Antibody variants against a bacterial histidine kinase

The target was a bacterial histidine kinase, possibly a single domain of it: MPRISDKVATAVYRITQESLTNVARHSGASRVDVFLRADDGALLLTVEDDGRGFDPDRLGESGGLGVIGMRERASLIGGTLSIGSRPGGGVRIDLNVPLDVAQGEPA

The starting antibody Fv, numbered sequentially along each chain, was: VH: QVQLQESGPGLVKPSETLSLTCAVSGYSISSDYQWGWIRQPPGKGLEWIGSIYYNGRTYYNPSLKSRVTISVDTSKNQFSLKLSSVTAADTAVYYCAGPGPTYSQFSNWGQGTLVTVSS VL: QSVLTQPPSVSAAPGQKVTISCSGSSSYFRYLGVSWYQQLPGTAPKLLIYDNSWRPSGIPDRFSGSKSGTSATLGITGLQTGDEADYYCGTLNRRLRFVFGGGTKLEIK

This is the structural model for those sequences.
Amino acid sequence: MPRISDKVATAVYRITQESLTNVARHSGASRVDVFLRADDGALLLTVEDDGRGFDPDRLGESGGLGVIGMRERASLIGGTLSIGSRPGGGVRIDLNVPLDVAQGEPA
Amino acid sequence: QVQLQESGPGLVKPSETLSLTCAVSGYSISSDYQWGWIRQPPGKGLEWIGSIYYNGRTYYNPSLKSRVTISVDTSKNQFSLKLSSVTAADTAVYYCAGPGPTYSQFSNWGQGTLVTVSS
Amino acid sequence: QSVLTQPPSVSAAPGQKVTISCSGSSSYFRYLGVSWYQQLPGTAPKLLIYDNSWRPSGIPDRFSGSKSGTSATLGITGLQTGDEADYYCGTLNRRLRFVFGGGTKLEIK
């Protein structure tokens, strides 16, 4: 794992925390997987659960997941946050931060 | 229901800039997902041009990167493609497309618009 | 040249089964799943399969997908004349750059 700036590490921690809270409160999941890796020029966080998920065609059903706050945290560190679902197949959250941004100075 | 519609000139002269707009209805494009442009030369396969995300970040096909700009106008719920310095090789059907269920796919596609590059 | 390789064409009779392959480098297949698109003549592509094997709402279960190693496969059973189309695989790499396969034309005899 390459060295990660304090700002990026904090944002990754907070996004992971919010994602796990969503699993605990909303998913009905029996399992959650969290992966943090640096590969192919990016720092990647994935949080994926096996819960109920939501219908992507009903985008309003993703409300209450704290997505606005997580998107703001991702944007502040130069990252891109995506959230998606498979009906009956859980929710997946991906954070992608370019490595030159994730390692910090010089920017 | 989410619907996408491409618009723009069907004929562009060589060396000029191709400019297209995708109007999105039934969904706000400032959401969590990606919005993309894909093209298909007549009789050939699909080629991803680039995508723009909710945070304004853009990602482009490396083969086109120096000539491509994708932008969003949230007040009009539209996103746009500009491809500079076009040649006959840029003649294609251009599609706009919206995000898939886990963001790494394209679910909702416009019907496509043919752009011909010719003198 | 596409980094995802598909056969240029396949053919089968109505009612039969066909498979379409998609192979590529490990850098494309290790991060995210493969998606499959159907393009009927004169129309825009349509998503058939995402994340290797999942079907969007409205896609019948006679369409199936799988991935093993650096190869993905679209399966179509109970072929109908309306399935005559071009089929593309696609995937997103870790730099958030998308790639399509070269496409496979399915002909129904």
């Amino acid at each position: 794992m390459p060295r990660i700036s304090d700002k990026v590490a904090t944002a990754v921690y907070r996004i992971t925390q919010e994602s796990l809270t969503n699993v605990a409160r909303h998913s009905g999941a029996s399992r959650v997987d969290v992966f943090l890796r640096a590969d192919d020029g990016a720092l990647l966080l994935t949080v994926e659960d096996d819960g109920r998920g939501f219908d992507p065609d009903r985008l309003g059903e993703s409300g209450g997941l704290g997505v606005i706050g997580m998107r703001e945290r991702a944007s502040l560190i130069g990252g891109t946050l995506s959230i998606g679902s498979r009906p009956g197949g859980g929710v997946r959250i991906d954070l992608n931060v370019p490595l030159d941004v994730a390692q910090g100075e010089p920017a | 229901q989410v619907q996408l519609q491409e618009s723009g000139p069907g004929l562009v002269k060589p060396s000029e800039t191709l400019s297209l707009t995708c109007a999105v209805s039934g969904y706000s494009i400032s959401s969590d997902y990606q919005w993309g442009w894909i093209r298909q030369p007549p009789g050939k396969g699909l080629e991803w041009i680039g995508s723009i995300y909710y945070n304004g970040r853009t990602y482009y096909n490396p083969s086109l990167k120096s000539r491509v700009t994708i932008s969003v106008d949230t007040s009009k719920n539209q996103f746009s493609l500009k491809l500079s310095s076009v040649t006959a090789a840029d003649t294609a059907v251009y599609y706009c497309a919206g995000p898939g269920p886990t963001y790494s796919q394209f679910s909702n596609w416009g019907q496509g618009t043919l752009v011909t590059v010719s003198s | 040249q596409s980094v995802l390789t598909q056969p240029p064409s396949v053919s089968a009779a109505p009612g039969q089964k066909v498979t379409i392959s998609c192979s590529g480098s490990s850098s494309y297949f290790r991060y995210l799943g493969v998606s499959w698109y159907q393009q009927l003549p004169g129309t825009a592509p349509k998503l058939l399969i995402y994340d290797n094997s999942w079907r969007p709402s409205g896609i019948p279960d006679r369409f199936s997908g799988s991935k093993s190693g650096t190869s993905a496969t679209l399966g179509i059973t109970g072929l109908q004349t309306g399935d005559e189309a071009d089929y593309y695989c696609g995937t997103l790499n870790r730099r958030l750059r998308f790639v399509f396969g070269g496409g496979t034309k399915l002909e129904i005899k």

All structures and outcomes here were computed, and none has been tested in the laboratory.

The first variant, light R95S, replaced a CDR-L3 arginine that hydrogen-bonded to the backbone of target D40. It was predicted to be damaging, and the starting design remained the running best. The complex could not be modelled reliably, but serine may have been too short to reach that target loop.

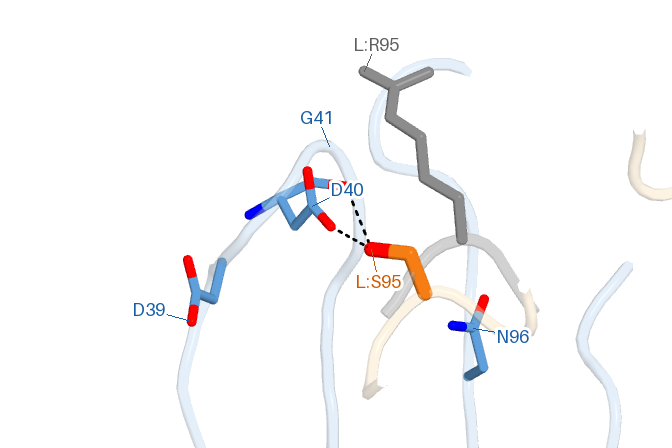
Light R95S near target D39, D40, G41 and N96, with the old side chain gray, the new one orange and target residues blue. Only one of the repeated predictions is pictured each time, with dashes for its possible hydrogen bonds; the description keeps to bonds found in a majority of the models.

Light R95T exchanged the same arginine, the partner of target D40, for threonine. Computed binding went down. Where the antibody sat was again uncertain, though threonine shares serine's short reach and lack of charge.

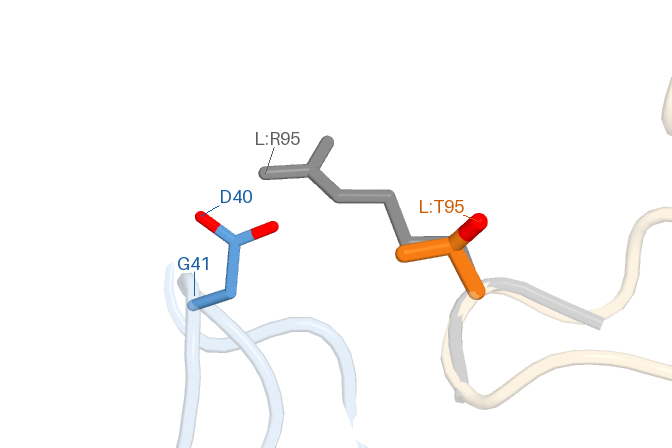
Light R95T beside target D40 and G41.

Light R95Q offered the D40 backbone a longer, neutral hydrogen-bond donor. The predicted effect was negative, with no dependable pose. Since serine, threonine and glutamine all fell short, arginine's length and positive charge together probably suited this acidic loop.

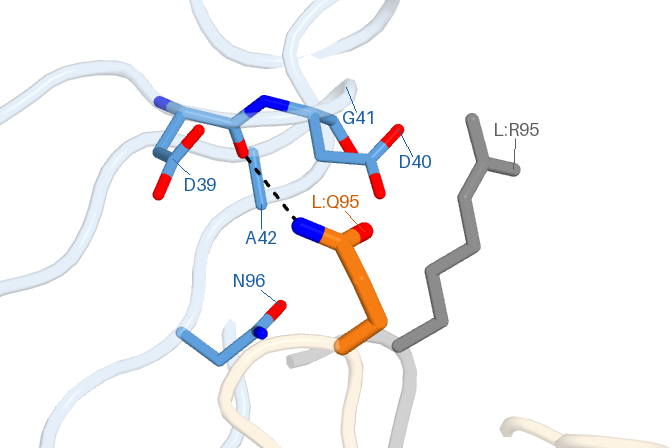
Light R95Q near target residues D39 to A42 and N96.

Heavy P101L changed a CDR-H3 proline that rested on target P56 and made a backbone-to-backbone hydrogen bond with target S85. It was expected to hurt, and no trustworthy binding mode emerged. Proline restricts its own backbone, so leucine may have loosened the loop shape that presented those contacts.

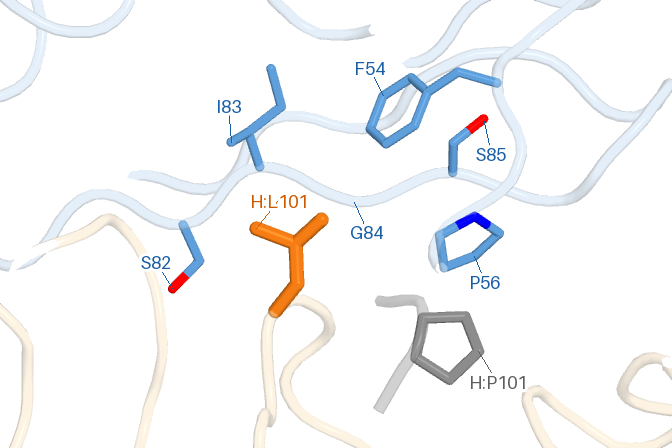
Heavy P101L, laid onto the earlier design's pose, near target F54, P56 and S82 to S85.

In CDR-L1, light L32E replaced a leucine that only grazed target R92. Computed binding fell. Glutamate might in principle have paired with the arginine, but the pose was too uncertain to show this. The target's nearby D94 may have made a negative charge unwelcome.

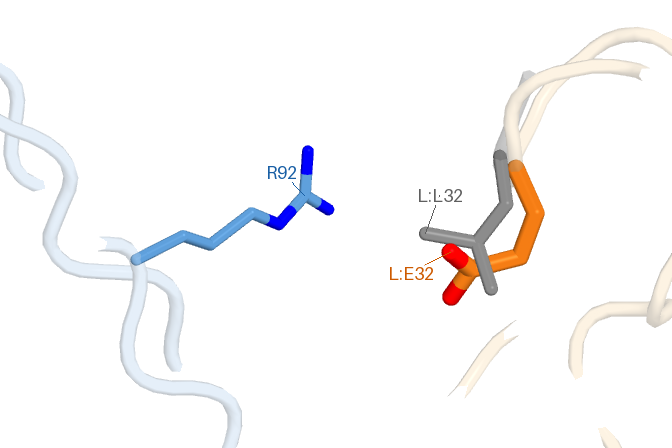
Light L32E, laid onto the earlier design's pose, beside target R92.

Heavy Y54F removed the hydroxyl from a CDR-H2 tyrosine that lay against target R71 and L81 and hydrogen-bonded to the L81 backbone. The replacement was predicted to be damaging. The antibody had no well-defined placement, but because the ring was retained, the hydroxyl probably mattered as an anchor to the target strand.

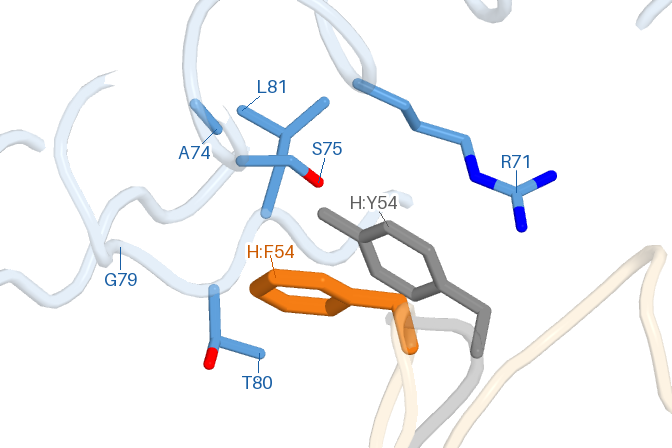
Heavy Y54F, laid onto the earlier design's pose, near target R71, S75, T80 and L81.

Light R94S changed a CDR-L3 arginine that touched target D39, D40 and L44, formed a salt bridge with D39 and used its backbone to hydrogen-bond to N96, while sitting close to the positive R37. Computed binding went up, and this variant became the running best. Serine kept the L44 and N96 contacts and hydrogen-bonded to the D39 backbone, while light R30 took over the salt bridge. The smaller side chain probably relieved repulsion from R37 without leaving D39 unpaired.

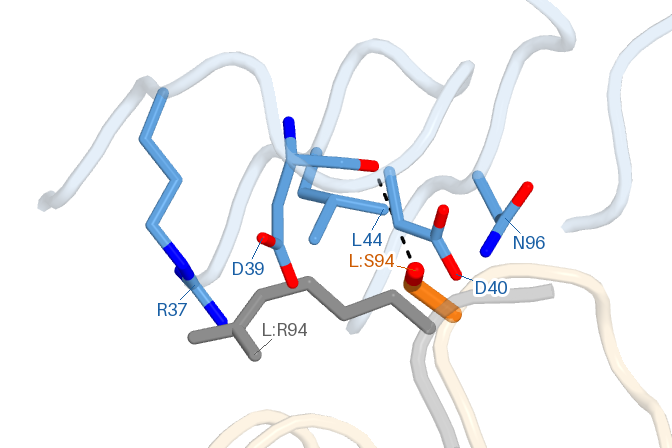
Light R94S among target R37, D39, D40, L44 and N96.

On that background, heavy Y59F removed the hydroxyl of a CDR-H2 tyrosine that hydrogen-bonded to target T80. It was predicted to be tolerated, with no clear gain, and was not carried forward. Phenylalanine only brushed T80, and light S94 gained a hydrogen bond to target D39. The lost bond appeared dispensable, perhaps because it competed with water.

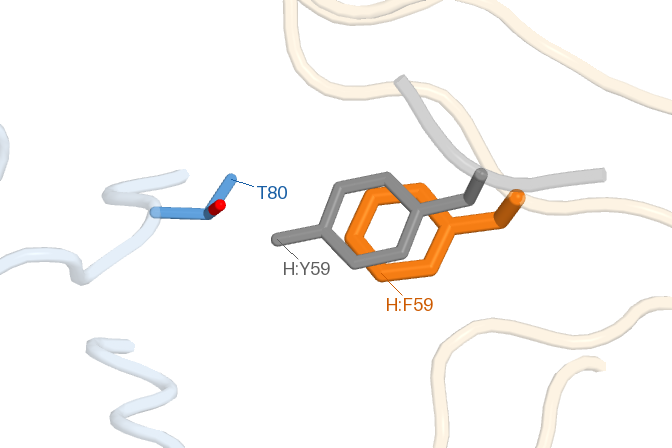
Heavy Y59F beside target T80.

Heavy Y53P put proline in place of another CDR-H2 tyrosine, which leaned on target T80. The predicted effect was negative. Proline made no lasting contact, heavy N55 and Y59 lost their hydrogen bonds to T80, and heavy R57 moved from target G78 to P98. Proline probably reshaped the loop as well as removing the ring, and new contacts elsewhere did not compensate.

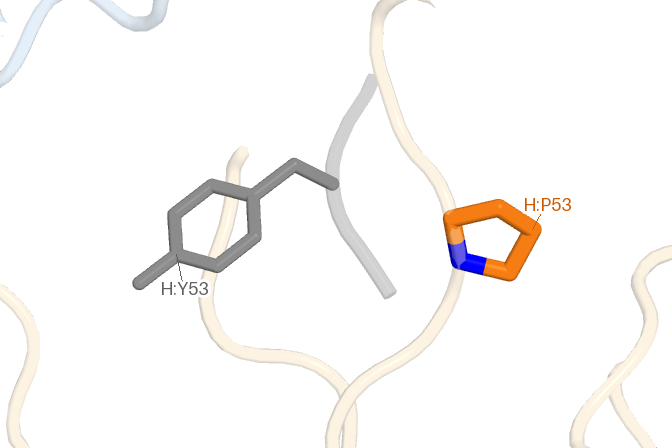
Heavy Y53P, with the old binder laid onto the new pose and no target residue close enough to draw.

Heavy P99S replaced a CDR-H3 proline that had no consistent contact with the target. It was predicted to be strongly advantageous and joined light R94S in the running best. Serine made no steady contact either, but the pose shifted. Heavy Y33 now lay against target T80 and L81 and hydrogen-bonded to T80, while heavy N55 and Y59 gave up their bonds to T80 and heavy Y103 left target S82. The benefit was presumably indirect, with a freer CDR-H3 backbone letting Y33 settle onto the strand.

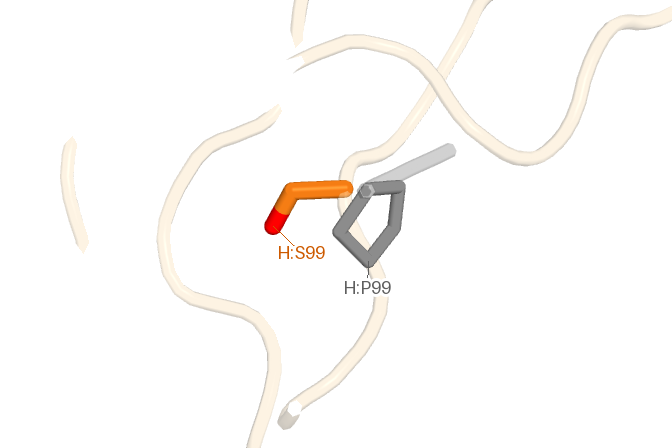
Heavy P99S, with no target residue close enough to draw.

With both replacements in place, heavy S104I enlarged a CDR-H3 serine that lightly touched target S82 and I83. Computed binding went down. Isoleucine made firmer contact with S82, and light R30 came to rest on target D39, so the contacts did not explain the decline. A branched side chain may have suited the loop's conformation less well.

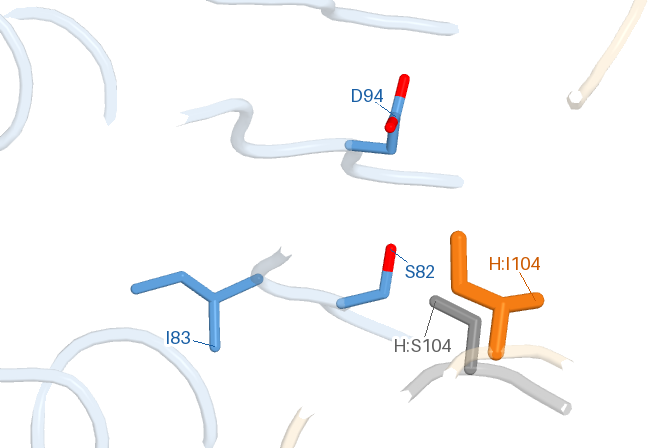
Heavy S104I near target S82, I83 and D94.

Heavy Y33Q replaced the CDR-H1 tyrosine that now covered target R71, T80, L81 and S82 and hydrogen-bonded to T80. It was expected to hurt badly. Glutamine touched S82 and hydrogen-bonded to R71 and the I83 backbone, but heavy Y54 lost its bond to the R71 backbone and heavy N55 left target S75. New polar contacts apparently could not substitute for a broad ring bridging helix and strand.

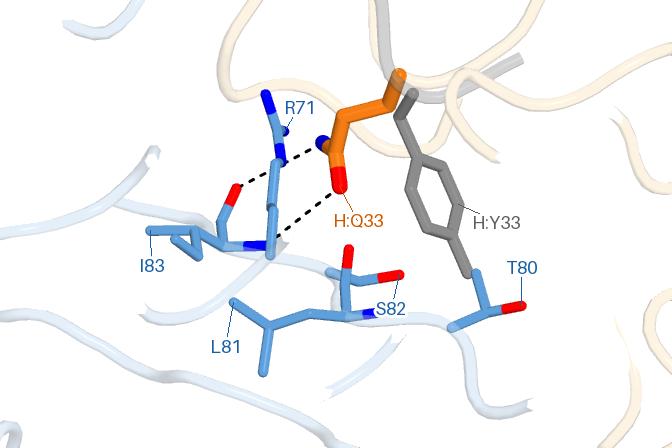
Heavy Y33Q near target R71 and T80 to I83.

Heavy Y54W enlarged the tyrosine that, in the running best, hydrogen-bonded to the backbones of target R71 and L81 and pressed against R71 and T80. Computed binding dropped sharply. Tryptophan lay along the target helix at R71, E72 and S75 without those bonds, and as the pose shifted, heavy Y33 lost its hold on T80. Like phenylalanine, tryptophan lacks the hydroxyl, and its bulk probably added to the disruption.

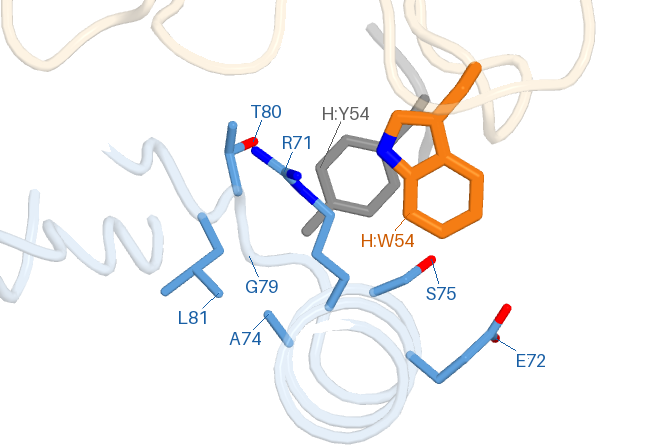
Heavy Y54W near target R71, E72, S75, T80 and L81.

Light P56K replaced a CDR-L2 proline that just reached target D57. The predicted effect was neutral, so the running best stood. Lysine lay against D57 and formed a salt bridge with it, while light S94 lost a hydrogen bond to target D39. An exposed ion pair may have gained little more than it cost to displace water.

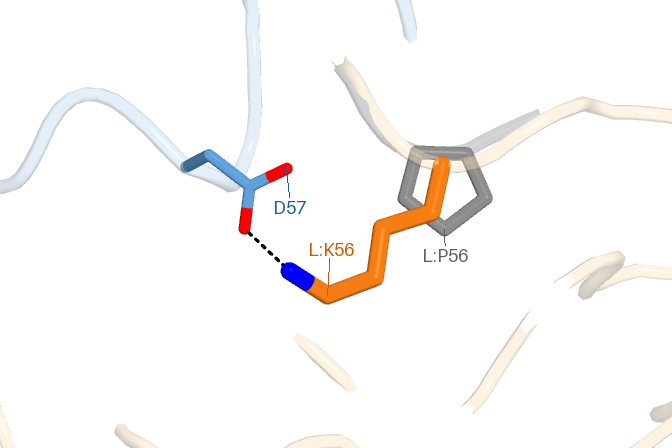
Light P56K beside target D57.

Light Y31K changed a CDR-L1 tyrosine that sat on target L44 and N96, hydrogen-bonded to N96 and engaged R92 through its own backbone. It was predicted to be severely damaging. Lysine found no stable partner, the pose shifted, and heavy Y33, Y54 and N55 lost contacts with the target helix. The ring probably steadied the whole Fv on the sheet, where a flexible, charged side chain was a poor match for L44.

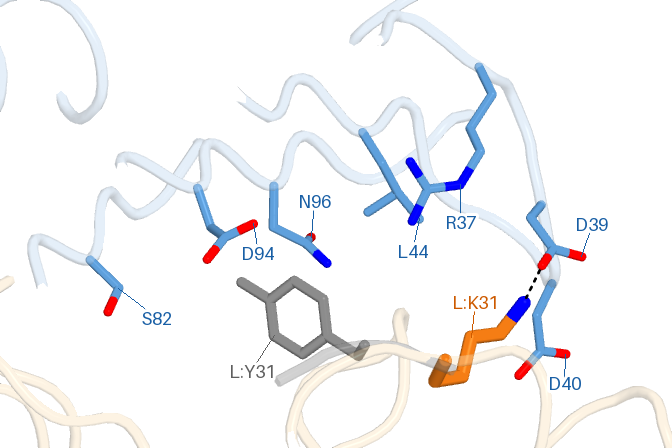
Light Y31K near target R37, D39, L44, D94 and N96.

Heavy T102L replaced a CDR-H3 threonine that nestled against target F54 and P56 and hydrogen-bonded to the P56 backbone. The predicted effect was strongly negative. Leucine lay against target I83 and G84 instead, and heavy Y33 lost contacts with R71 and T80, although heavy D32 gained a salt bridge to R71. A small side chain with a hydroxyl probably fitted the target loop in a way the larger, nonpolar leucine could not.

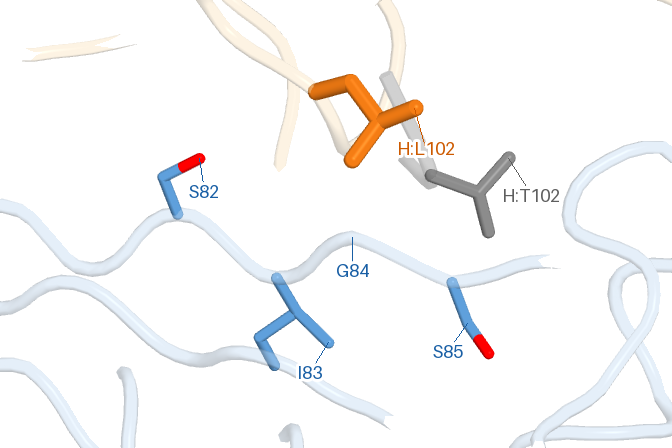
Heavy T102L, with the old binder laid onto the new pose, near target S82 to S85.

Heavy Y33D put a short acid in place of the tyrosine spanning target R71 and T80 to S82. Computed binding fell steeply. Aspartate made no persistent contact, even with the positive R71, and heavy Y54 and N55 lost the same helix contacts as with glutamine. Both replacements suggested that this position needed the ring's surface more than a polar partner for R71.

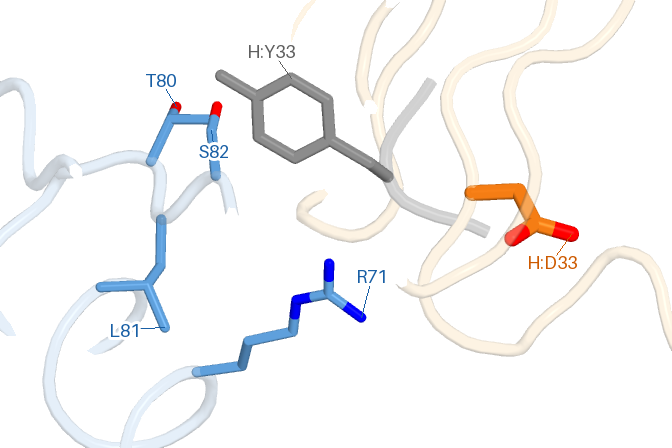
Heavy Y33D near target R71, T80, L81 and S82.

Light P56F placed an aromatic ring at the proline that skimmed target D57. It was predicted to be tolerated but brought no advantage, and was not kept. Phenylalanine hardly touched D57, light S57 lost its contacts with that residue, and light W54 gained one with target G84. Together with the lysine variant, this suggested a peripheral position with little preference.

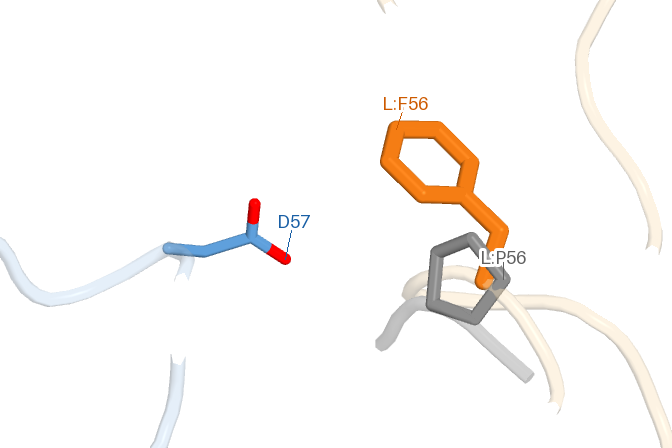
Light P56F beside target D57.

The best design overall carried light R94S and heavy P99S. Its predicted binding was far better than that of the start, and its interface was modelled with confidence.

Its sequence was: VH: QVQLQESGPGLVKPSETLSLTCAVSGYSISSDYQWGWIRQPPGKGLEWIGSIYYNGRTYYNPSLKSRVTISVDTSKNQFSLKLSSVTAADTAVYYCAGSGPTYSQFSNWGQGTLVTVSS VL: QSVLTQPPSVSAAPGQKVTISCSGSSSYFRYLGVSWYQQLPGTAPKLLIYDNSWRPSGIPDRFSGSKSGTSATLGITGLQTGDEADYYCGTLNSRLRFVFGGGTKLEIK

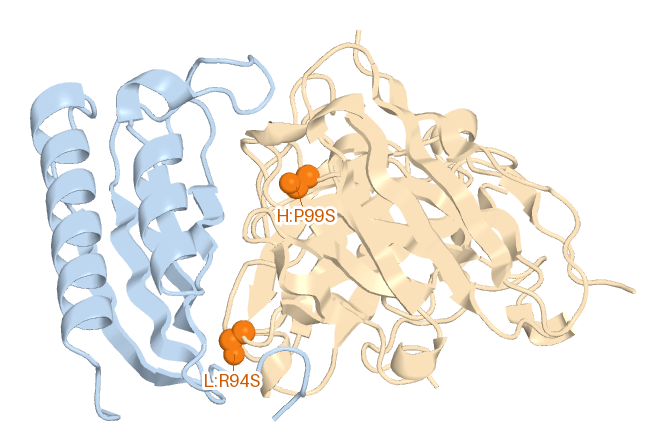
The final complex, with the target pale blue, the binder pale orange and the side chains that differ from the start as orange spheres.

Overall, the predictions favored tyrosines at the center of the interface: heavy Y33 across target R71 and T80 to S82, heavy Y54 bonding to the R71 and L81 backbones, and light Y31 on target L44 and N96. Heavy Y53 on T80 was also preferred to proline. Around the target's acidic D39 and D40, they favored a long, positive arginine at light 95 but a small, neutral serine at light 94, near target R37. In CDR-H3 they favored serine at heavy 99 and 104, a small hydroxyl-bearing threonine at heavy 102 against target F54 and P56, and proline at heavy 101, though that was tested only in the starting pose.

The changes to avoid, by these predictions, were trading heavy Y33 or light Y31 for polar or charged side chains, substituting other aromatics for heavy Y54, adding hydrophobic bulk at heavy 101, 102 or 104, and placing an acid at light 32. Light 56 and the hydroxyl of heavy Y59 left room for variation, but offered no computed gain.